The starting design is a nanobody of 122 residues, and it has no settled way of sitting on its target: the model cannot place it with confidence. That target is a pimeloyl-ACP methyl esterase BioG family protein from an unclassified Fusobacterium, possibly just one domain of it. Every structure and verdict here reflects how a structure prediction model sees the interface, and none comes from an experiment.

Target sequence: MGWSFGCWYLTKYLIDNSIKTDKAIAINGHSKTIGKYGIAPKMFNLTLDTLTYENLLKFYENMGIDREIFIPKRDFNSIKDELEIFGKNYKEMGNIFNFAFVGENDRIIPGKKQIRYWKENDISPYILQCEHYPFIQKDMFNTIIKRVQNELSK

Starting nanobody: QVQLQESGGGLVQAGGSLRLSCAASGTTDRIIVAGWYRQAPGKERELVASILSSGSTYYADSVKGRFTISRDNAKNTVYLQMNSLKPEDTAVYYCAVLEFHLPFLFFLALYWGQGTQVTVSS

Modelled complex:
């Protein structure tokens, strides 16, 4: 199960290793997370080029995370390096996901752009009433887990 | 890899109390959601309670006011305090943890414990 840029990394892993599955699940992400179906390339590059610790905390706020409660334990330069590596290695890839969740209020990877991606890949995404990070709402865990369990049991 | 160890199950009289514990080990990142599910014989596994990293909690209607979920972040342990137990609470109780992996990947990993039996006699 992938989330955000993790959906892109999961896609790359499955393709690079020639792995076929009918149980790949995406949450607020897909194989084309930068560009037409995701974050504008100019916006991604600007975010990376101007990234500071304060702007990182604002990025978490825009994901829907309370930055006072959910502060990453990782070193800031390690997080910045990860984003730089992602940007360098990024390429658009074909869809390998079987099931998708889309946060309709996602401000990081806009929900409308995600829905367009899934429609063009003949997948009807499950629409969540959430932002980019879905687990602020207390009932969201059960909603996602019930759907995942149903799909994995087939 | 995260490994979950449940404890605290057993046999108890109706009206009694039990406290379940779920200790998570092997984590290098953050548990973002933890919960307790239960499965009675011949029934589907159902959510009993969950707790978010924010401390926000959810309870199934059948356990509200009787069960309390809590967590100790320093010990990576999740607790379920079960009070006023009824025979219909008899089930195998499973700990579930959703972990966020930060290095190189934004993955959500769901882990399950092996389960602990709770039996409530009348």
């Amino acid at each position: 199960m992938g989330w955000s840029f993790g959906c892109w990394y999961l896609t790359k892993y499955l393709i690079d290793n020639s792995i076929k599955t009918d149980k790949a699940i995406a949450i607020n992400g897909h194989s084309k997370t930068i560009g037409k179906y995701g974050i504008a390339p100019k916006m991604f590059n600007l975010t990376l080029d101007t990234l500071t610790y304060e702007n990182l905390l604002k990025f978490y706020e825009n994901m829907g995370i309370d930055r006072e409660i959910f502060i990453p334990k990782r070193d800031f330069n390690s997080i910045k390096d990860e984003l730089e590596i992602f940007g360098k290695n990024y390429k658009e890839m074909g869809n390998i996901f079987n099931f998708a969740f889309v946060g309709e209020n996602d401000r990081i990877i806009p929900g409308k752009k995600q829905i367009r991606y899934w429609k063009e890949n003949d997948i009807s995404p499950y629409i969540l009433q959430c932002e980019h990070y879905p687990f602020i709402q207390k009932d969201m865990f059960n909603t996602i887990i019930k759907r995942v369990q149903n799909e994995l049991s087939k | 890899q995260v490994q979950l160890q449940e404890s605290g199950g057993g046999l108890v009289q109706a009206g009694g109390s039990l406290r379940l514990s779920c200790a998570a080990s092997g984590t290098t990142d953050r548990i973002i959601v933890a919960g307790w599910y239960r499965q009675a014989p011949g029934k589907e596994r159902e959510l009993v309670a969950s707790i978010l990293s924010s401390g926000s909690t959810y309870y199934a209607d059948s356990v509200k006011g009787r069960f309390t979920i809590s967590r100790d972040n320093a010990k990576n342990t999740v607790y379920l305090q079960m009070n006023s137990l009824k025979p219909e609470d008899t089930a195998v109780y499973y700990c579930a943890v959703l972990e966020f992996h930060l290095p190189f990947l934004f993955f959500l990993a769901l882990y399950w414990g092996q389960g602990t039996q709770v039996t409530v006699s009348s």

Residues are numbered sequentially along each chain, not by an antibody scheme. Each mutant is built on the template, the best design so far, and compared with it.

What happens if we change leucine 102 to serine and phenylalanine 107 to isoleucine? Both lie in the nanobody's CDR3 loop, and without a reliable pose neither has known partners.

Prediction: The pair is computed to be favorable, and this mutant becomes the template. Ile107 rests against target Gly6, while Ser102 has no lasting contact. Trimming a very hydrophobic loop may help it settle into one arrangement, though we cannot tell which edit matters.

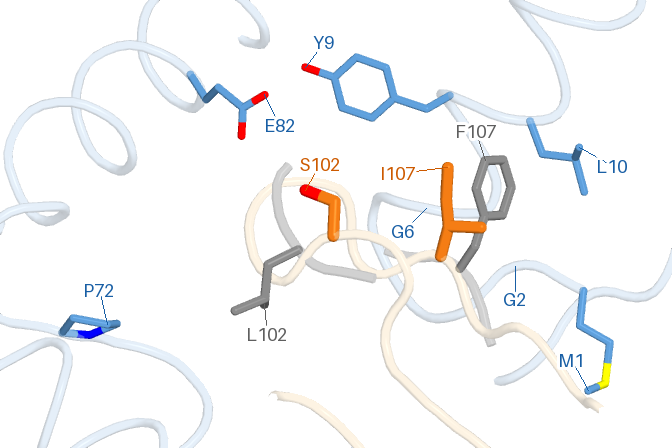
Leucine 102 to serine and phenylalanine 107 to isoleucine near target Gly6, Tyr9 and Glu82, with old side chains gray, new ones orange and target residues blue. Throughout, dashed lines are the polar contacts of just the one model drawn; some don't hold up in repeat predictions, and the text doesn't count them.

What about leucine 105 to valine? This CDR3 leucine lies against target Tyr9 and shares a backbone hydrogen bond with target Gly6.

Prediction: Computed binding stays about level, so the template stands. Valine still meets Tyr9 but loses the backbone bond. Elsewhere, binder Ser102 gains a hydrogen bond to target Glu82, and binder Phe106 leaves target Phe5. The gains and losses may cancel.

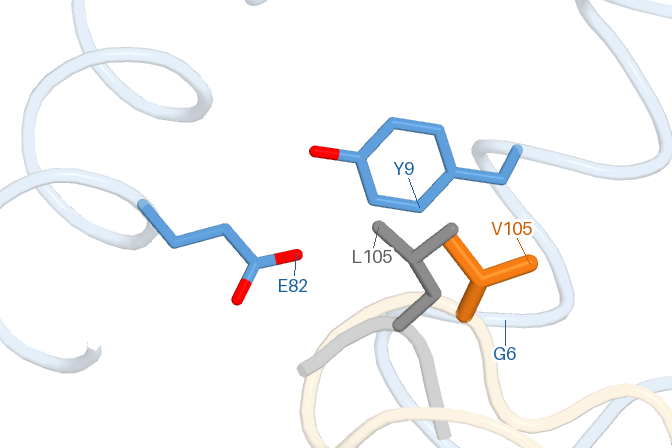
Leucine 105 to valine, with target Gly6, Tyr9 and Glu82.

Moving to CDR2, how does the design respond to leucine 52 to phenylalanine with serine 56 to alanine? Leu52 leans on target Ile136 and Lys138, and Ser56 only grazes that lysine.

Prediction: The mutant scores below the template and is set aside. The model can no longer place it reliably. A rigid ring may fit poorly where leucine sat, but the loss of the serine hydroxyl could also contribute.

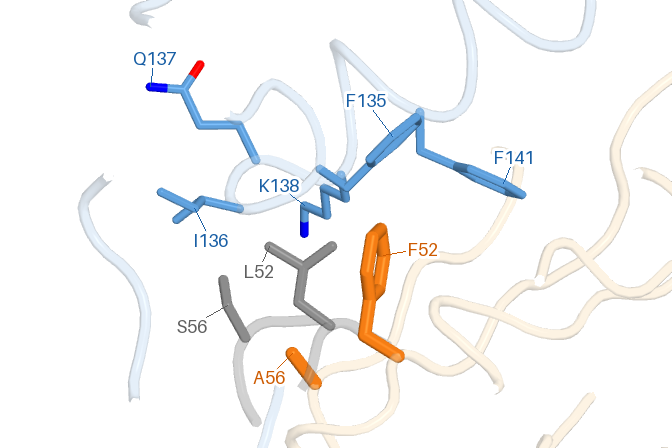
Leucine 52 to phenylalanine and serine 56 to alanine, beside target Phe135, Ile136 and Lys138.

In CDR1, Ile32 sits against target Phe135. What follows from changing isoleucine 32 to threonine?

Prediction: The predicted effect is strongly negative, and isoleucine stays. No dependable pose remains. Threonine keeps the branched shape but is smaller and carries a hydroxyl, so the result suggests that this spot beside an aromatic ring needs nonpolar bulk.

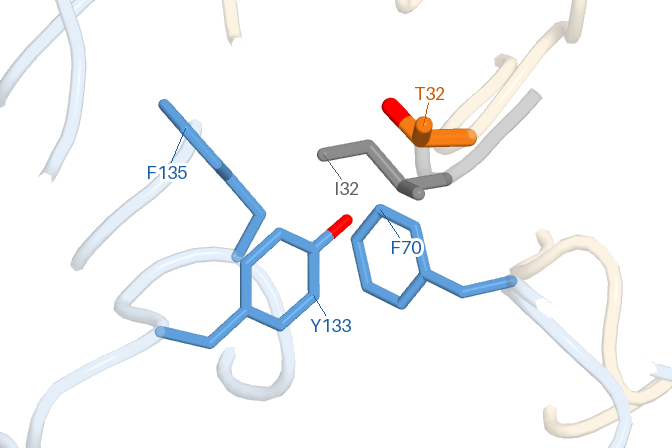
Isoleucine 32 to threonine, with target Phe70, Tyr133 and Phe135.

Suppose we change threonine 57 to arginine. The threonine, in CDR2, makes only glancing contact with target Lys138. Does a long, positively charged side chain make a difference?

Prediction: The effect is computed to be about neutral, and the edit is not kept. Arginine also just brushes Lys138. The side chain probably points toward solvent, where its size and charge matter little.

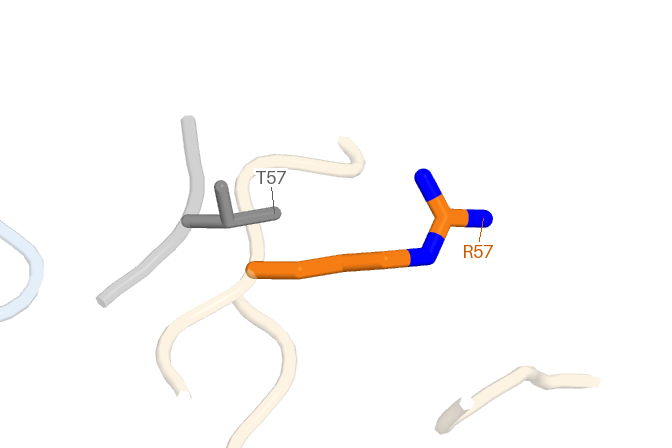
Threonine 57 to arginine, with no target residue near enough to be drawn.

Back in CDR3, Phe106 contacts target Trp3, Ser4, Phe5 and Tyr60, and its backbone hydrogen-bonds to that of Trp3. What do you expect from phenylalanine 106 to histidine?

Prediction: This mutant scores about even with the template, which remains in place. Histidine keeps the backbone bond and the packing with Trp3 but gives up the other partners. Those wider contacts seem to be worth less than they look, and the hold on Trp3 may be enough.

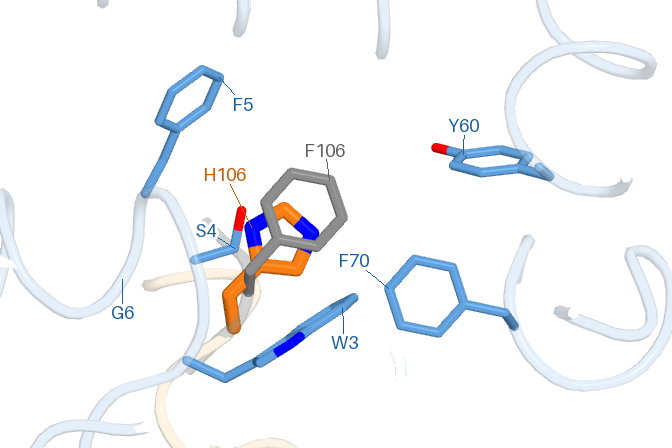
Phenylalanine 106 to histidine, among target Trp3, Ser4, Phe5 and Tyr60.

How do serine 50 to aspartate and serine 56 to phenylalanine fare together? Both CDR2 serines lie just within reach of target Lys138, and Ser50 also skims target Phe141.

Prediction: Computed binding goes down, and both serines stay. The pose becomes uncertain. Aspartate could in principle pair with the lysine, but burying its charge near Phe141 may be costly, or the new ring at 56 may crowd the edge of the interface.

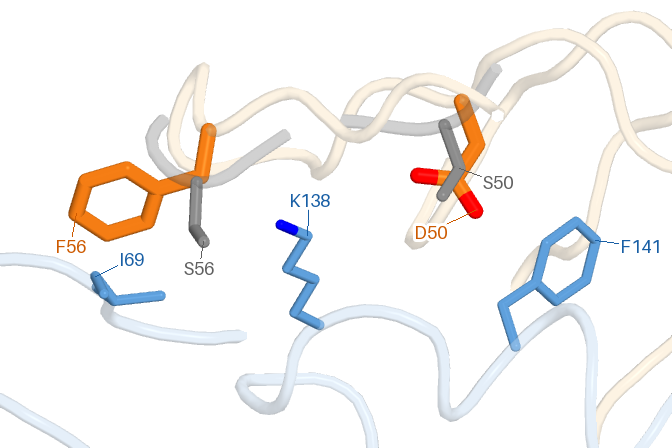
Serine 50 to aspartate and serine 56 to phenylalanine, with target Ile69, Lys138 and Phe141.

What does serine 56 to isoleucine do on its own, given the serine's faint contact with target Lys138?

Prediction: Little changes in predicted binding, so we keep the template. Isoleucine packs against Lys138 while binder Leu52 lets go of it, and binder Trp112 reaches target Gln149. One contact with the lysine seems to replace another. Position 56 can evidently accept some extra bulk without needing its hydroxyl.

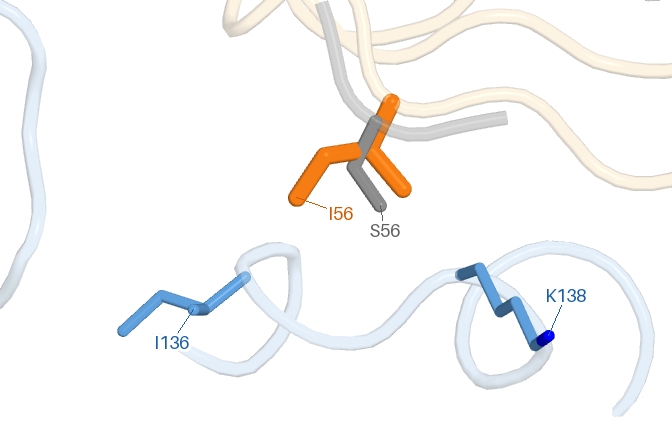
Serine 56 to isoleucine, next to target Ile136 and Lys138.

Now consider phenylalanine 100 to serine with phenylalanine 104 to leucine, both in CDR3. Phe100 touches target Trp3, Phe70 and Tyr133, while Phe104 touches target Ile79 and Glu82. What comes of replacing both rings?

Prediction: The computed effect is roughly nil, and the mutant is not adopted. Ser100 has no stable partner, whereas Leu104 meets target Tyr60, Ile79 and Leu83. Along the loop, binder Pro103, Leu105 and Phe106 pick up target Ile79, Trp3 and Gly6 respectively, and the backbone bond from Leu105 to Gly6 disappears. This repacking may offset what is lost at 100.

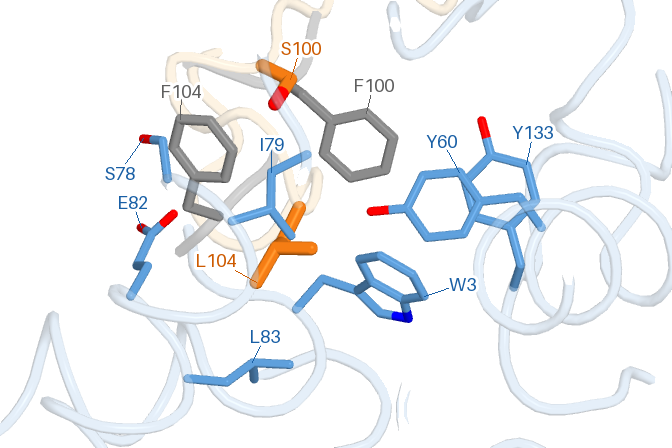
Phenylalanine 100 to serine and phenylalanine 104 to leucine, with target Trp3, Tyr60, Ile79, Leu83 and Tyr133.

What if the edits are phenylalanine 104 to histidine and leucine 110 to threonine? Phe104 rests on target Ile79 and Glu82, and Leu110, further along CDR3, on target Phe141 and Ile145.

Prediction: The combination is predicted to weaken binding and is dropped. The model finds no convincing placement. Each edit puts a more polar group against hydrophobic target residues, so either could be responsible.

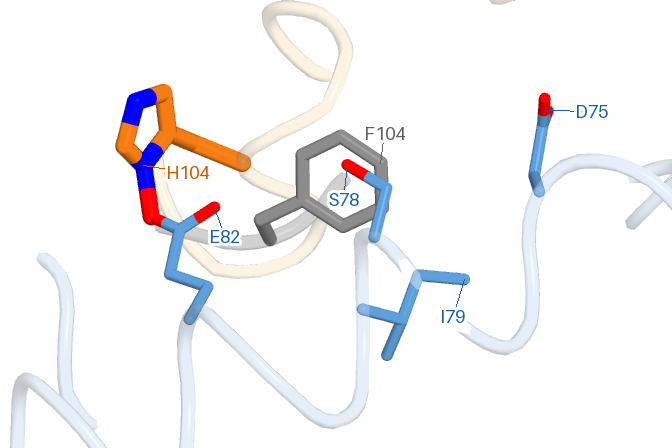
Phenylalanine 104 to histidine, near target Asp75, Ile79 and Glu82.

And phenylalanine 104 to leucine with leucine 105 to histidine? In the template, Phe104 covers target Ile79 and Glu82, while Leu105 meets target Tyr9 and bonds to the backbone of target Gly6.

Prediction: The predicted effect is positive, and both edits enter the template. The new residues keep the same partners, while binder Phe106 loses target Phe5 and binder Leu110 loses target Phe141. These contacts do not explain the gain. Histidine may suit a spot near both a tyrosine and a glutamate, but neither edit is tested alone.

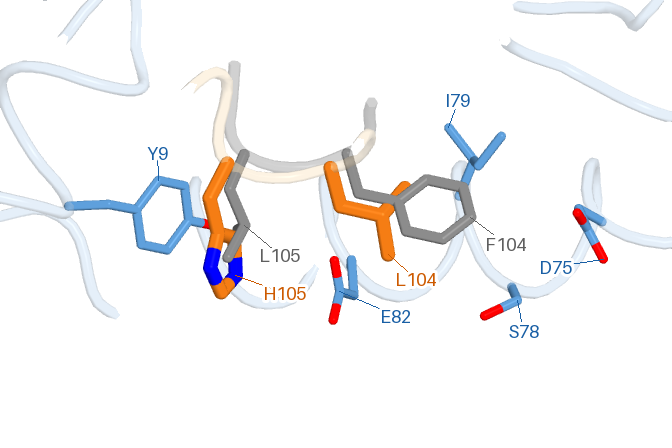
Phenylalanine 104 to leucine and leucine 105 to histidine, with target Tyr9, Ile79 and Glu82.

Tyr58 in CDR2 lies against target Lys138 and Asp139, and Pro103 in CDR3 has no consistent partner. Where do tyrosine 58 to asparagine and proline 103 to arginine take us?

Prediction: This mutant scores above the template and replaces it. Asn58 touches only Lys138, and Arg103 shows no steady contact in this structure. Binder Leu110 regains target Phe141, while binder Val33 loses target Phe135 and binder Phe106 loses target Tyr60. The cause is unclear, though removing proline might free the loop's backbone, and a positive charge might suit the acidic residues nearby on the target.

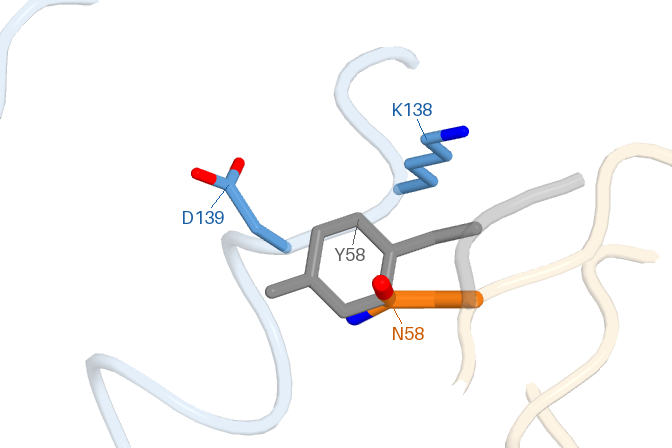
Tyrosine 58 to asparagine, beside target Lys138 and Asp139.

How does the new template respond to phenylalanine 100 to methionine with leucine 110 to arginine? Phe100 now contacts target Trp3, Ile69 and Tyr133, and Leu110 contacts target Phe141 and Ile145.

Prediction: The pair is computed to be highly unfavorable, and neither edit is kept. The nanobody loses its defined position. Methionine at least remains hydrophobic, so the likelier cause is the charge that arginine brings to a nonpolar patch, although this mutant cannot separate the two.

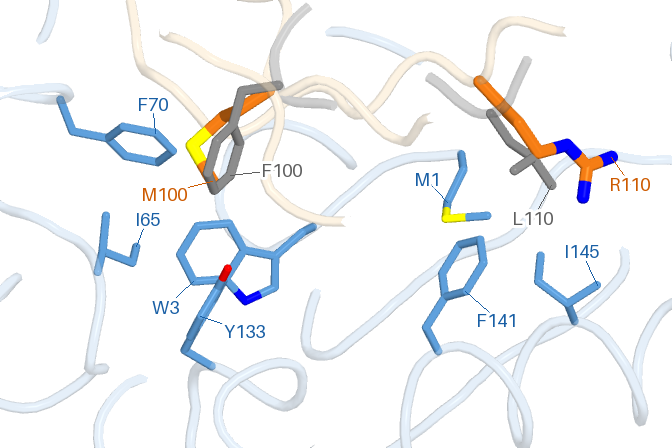
Phenylalanine 100 to methionine and leucine 110 to arginine, with target Trp3, Tyr133, Phe141 and Ile145.

What about phenylalanine 100 to leucine alone, again replacing the ring that meets target Trp3, Ile69 and Tyr133?

Prediction: The edit is predicted to strengthen binding, and it is carried forward. Leucine holds Trp3 and Ile69 but releases Tyr133, and binder Val33 returns to target Phe135. A smaller hydrophobic side chain may let the neighboring loops seat more closely. With the earlier serine mutant, this suggests that position 100 needs no aromatic ring.

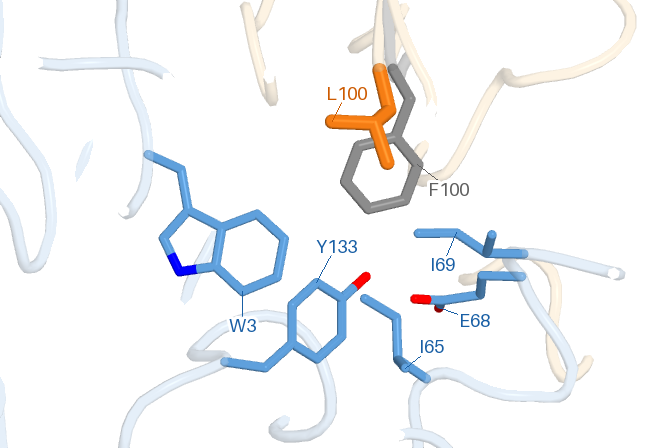
Phenylalanine 100 to leucine, with target Trp3, Ile69 and Tyr133.

Val33 in CDR1 touches target Phe135 and Phe141, and Ser53 in CDR2 hydrogen-bonds to target Glu68. What results from valine 33 to proline with serine 53 to arginine?

Prediction: Computed binding goes down, leaving the template as it is. Proline keeps both phenylalanines, and arginine packs against Glu68 with hydrogen bonds involving backbone atoms. Binder Ser50, Leu52 and Ser54 gain contacts with target Phe141, Phe135 and Glu68 respectively. However, binder Ile32 comes off Phe135 and binder Leu110 off Phe141, and these hydrophobic losses may outweigh the additions.

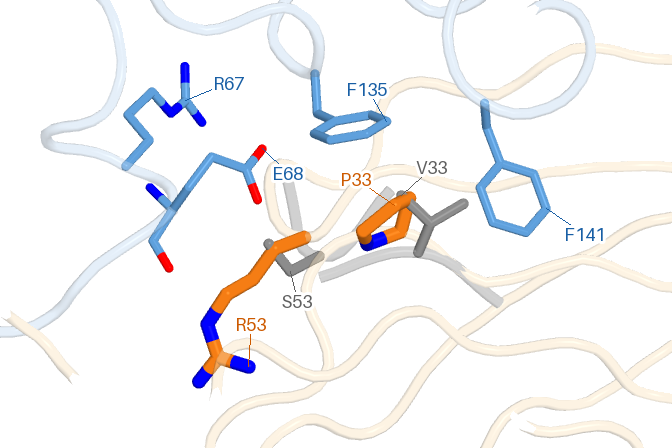
Valine 33 to proline and serine 53 to arginine, with target Arg67, Glu68, Phe135 and Phe141.

What is the effect of leucine 110 to aspartate, made singly at the CDR3 position that rests on target Phe141 and Ile145?

Prediction: The mutant scores far below the template, so leucine stays. Aspartate touches target Met1 and Phe141 but no longer Ile145. Binder Leu98 also reaches Met1, and binder Ser53 loses its hydrogen bond to target Glu68. A carboxylate probably pays heavily for shedding water against this nonpolar surface, a reading that also fits the threonine and arginine mutants.

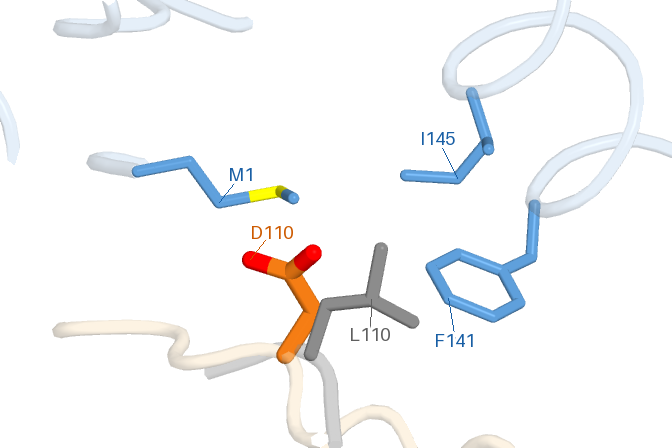
Leucine 110 to aspartate, with target Met1, Phe141 and Ile145.

The best design overall is the template that takes in phenylalanine 100 to leucine. It carries Asn58, Leu100, Ser102, Arg103, Leu104, His105 and Ile107, and it scores far above the start, with a predicted interface of moderate confidence. Its final model also shows a salt bridge from binder Arg103 to target Asp75 and a hydrogen bond from binder His105 to target Glu82, which may help explain the earlier gains.

Final nanobody: QVQLQESGGGLVQAGGSLRLSCAASGTTDRIIVAGWYRQAPGKERELVASILSSGSTNYADSVKGRFTISRDNAKNTVYLQMNSLKPEDTAVYYCAVLELHSRLHFILALYWGQGTQVTVSS

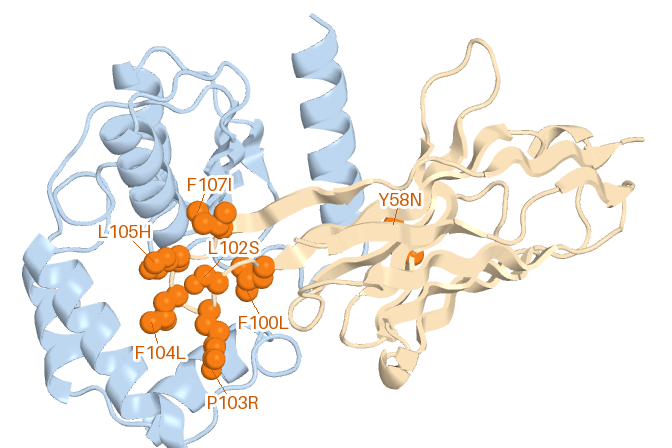
The whole final complex, with the target pale blue, the binder pale orange and side chains that differ from the start as orange spheres.

So what does this target want from a binder? The predictions favor hydrophobic cover for target Phe135, Phe141 and Ile145, supplied by binder Ile32, Val33, Leu98 and Leu110 along with framework Tyr37. Isoleucine at 32 and leucine at 110 have the clearest support. They also favor a CDR3 that lies along the target's first residues, with backbone hydrogen bonds from binder positions 105, 106 and 108 to target Gly6, Trp3 and Met1.

Within that loop, leucine is preferred to phenylalanine at 100. Leu104, Ile107 and the polar Ser102, Arg103 and His105 belong to favorable pairs, without individual proof. In CDR2, Leu52 and Ser53 are best left in place, while 56 and 57 each tolerate a larger side chain. The predictions argue against polar or charged groups on the hydrophobic patch, and against trading its packing for extra contacts at the rim.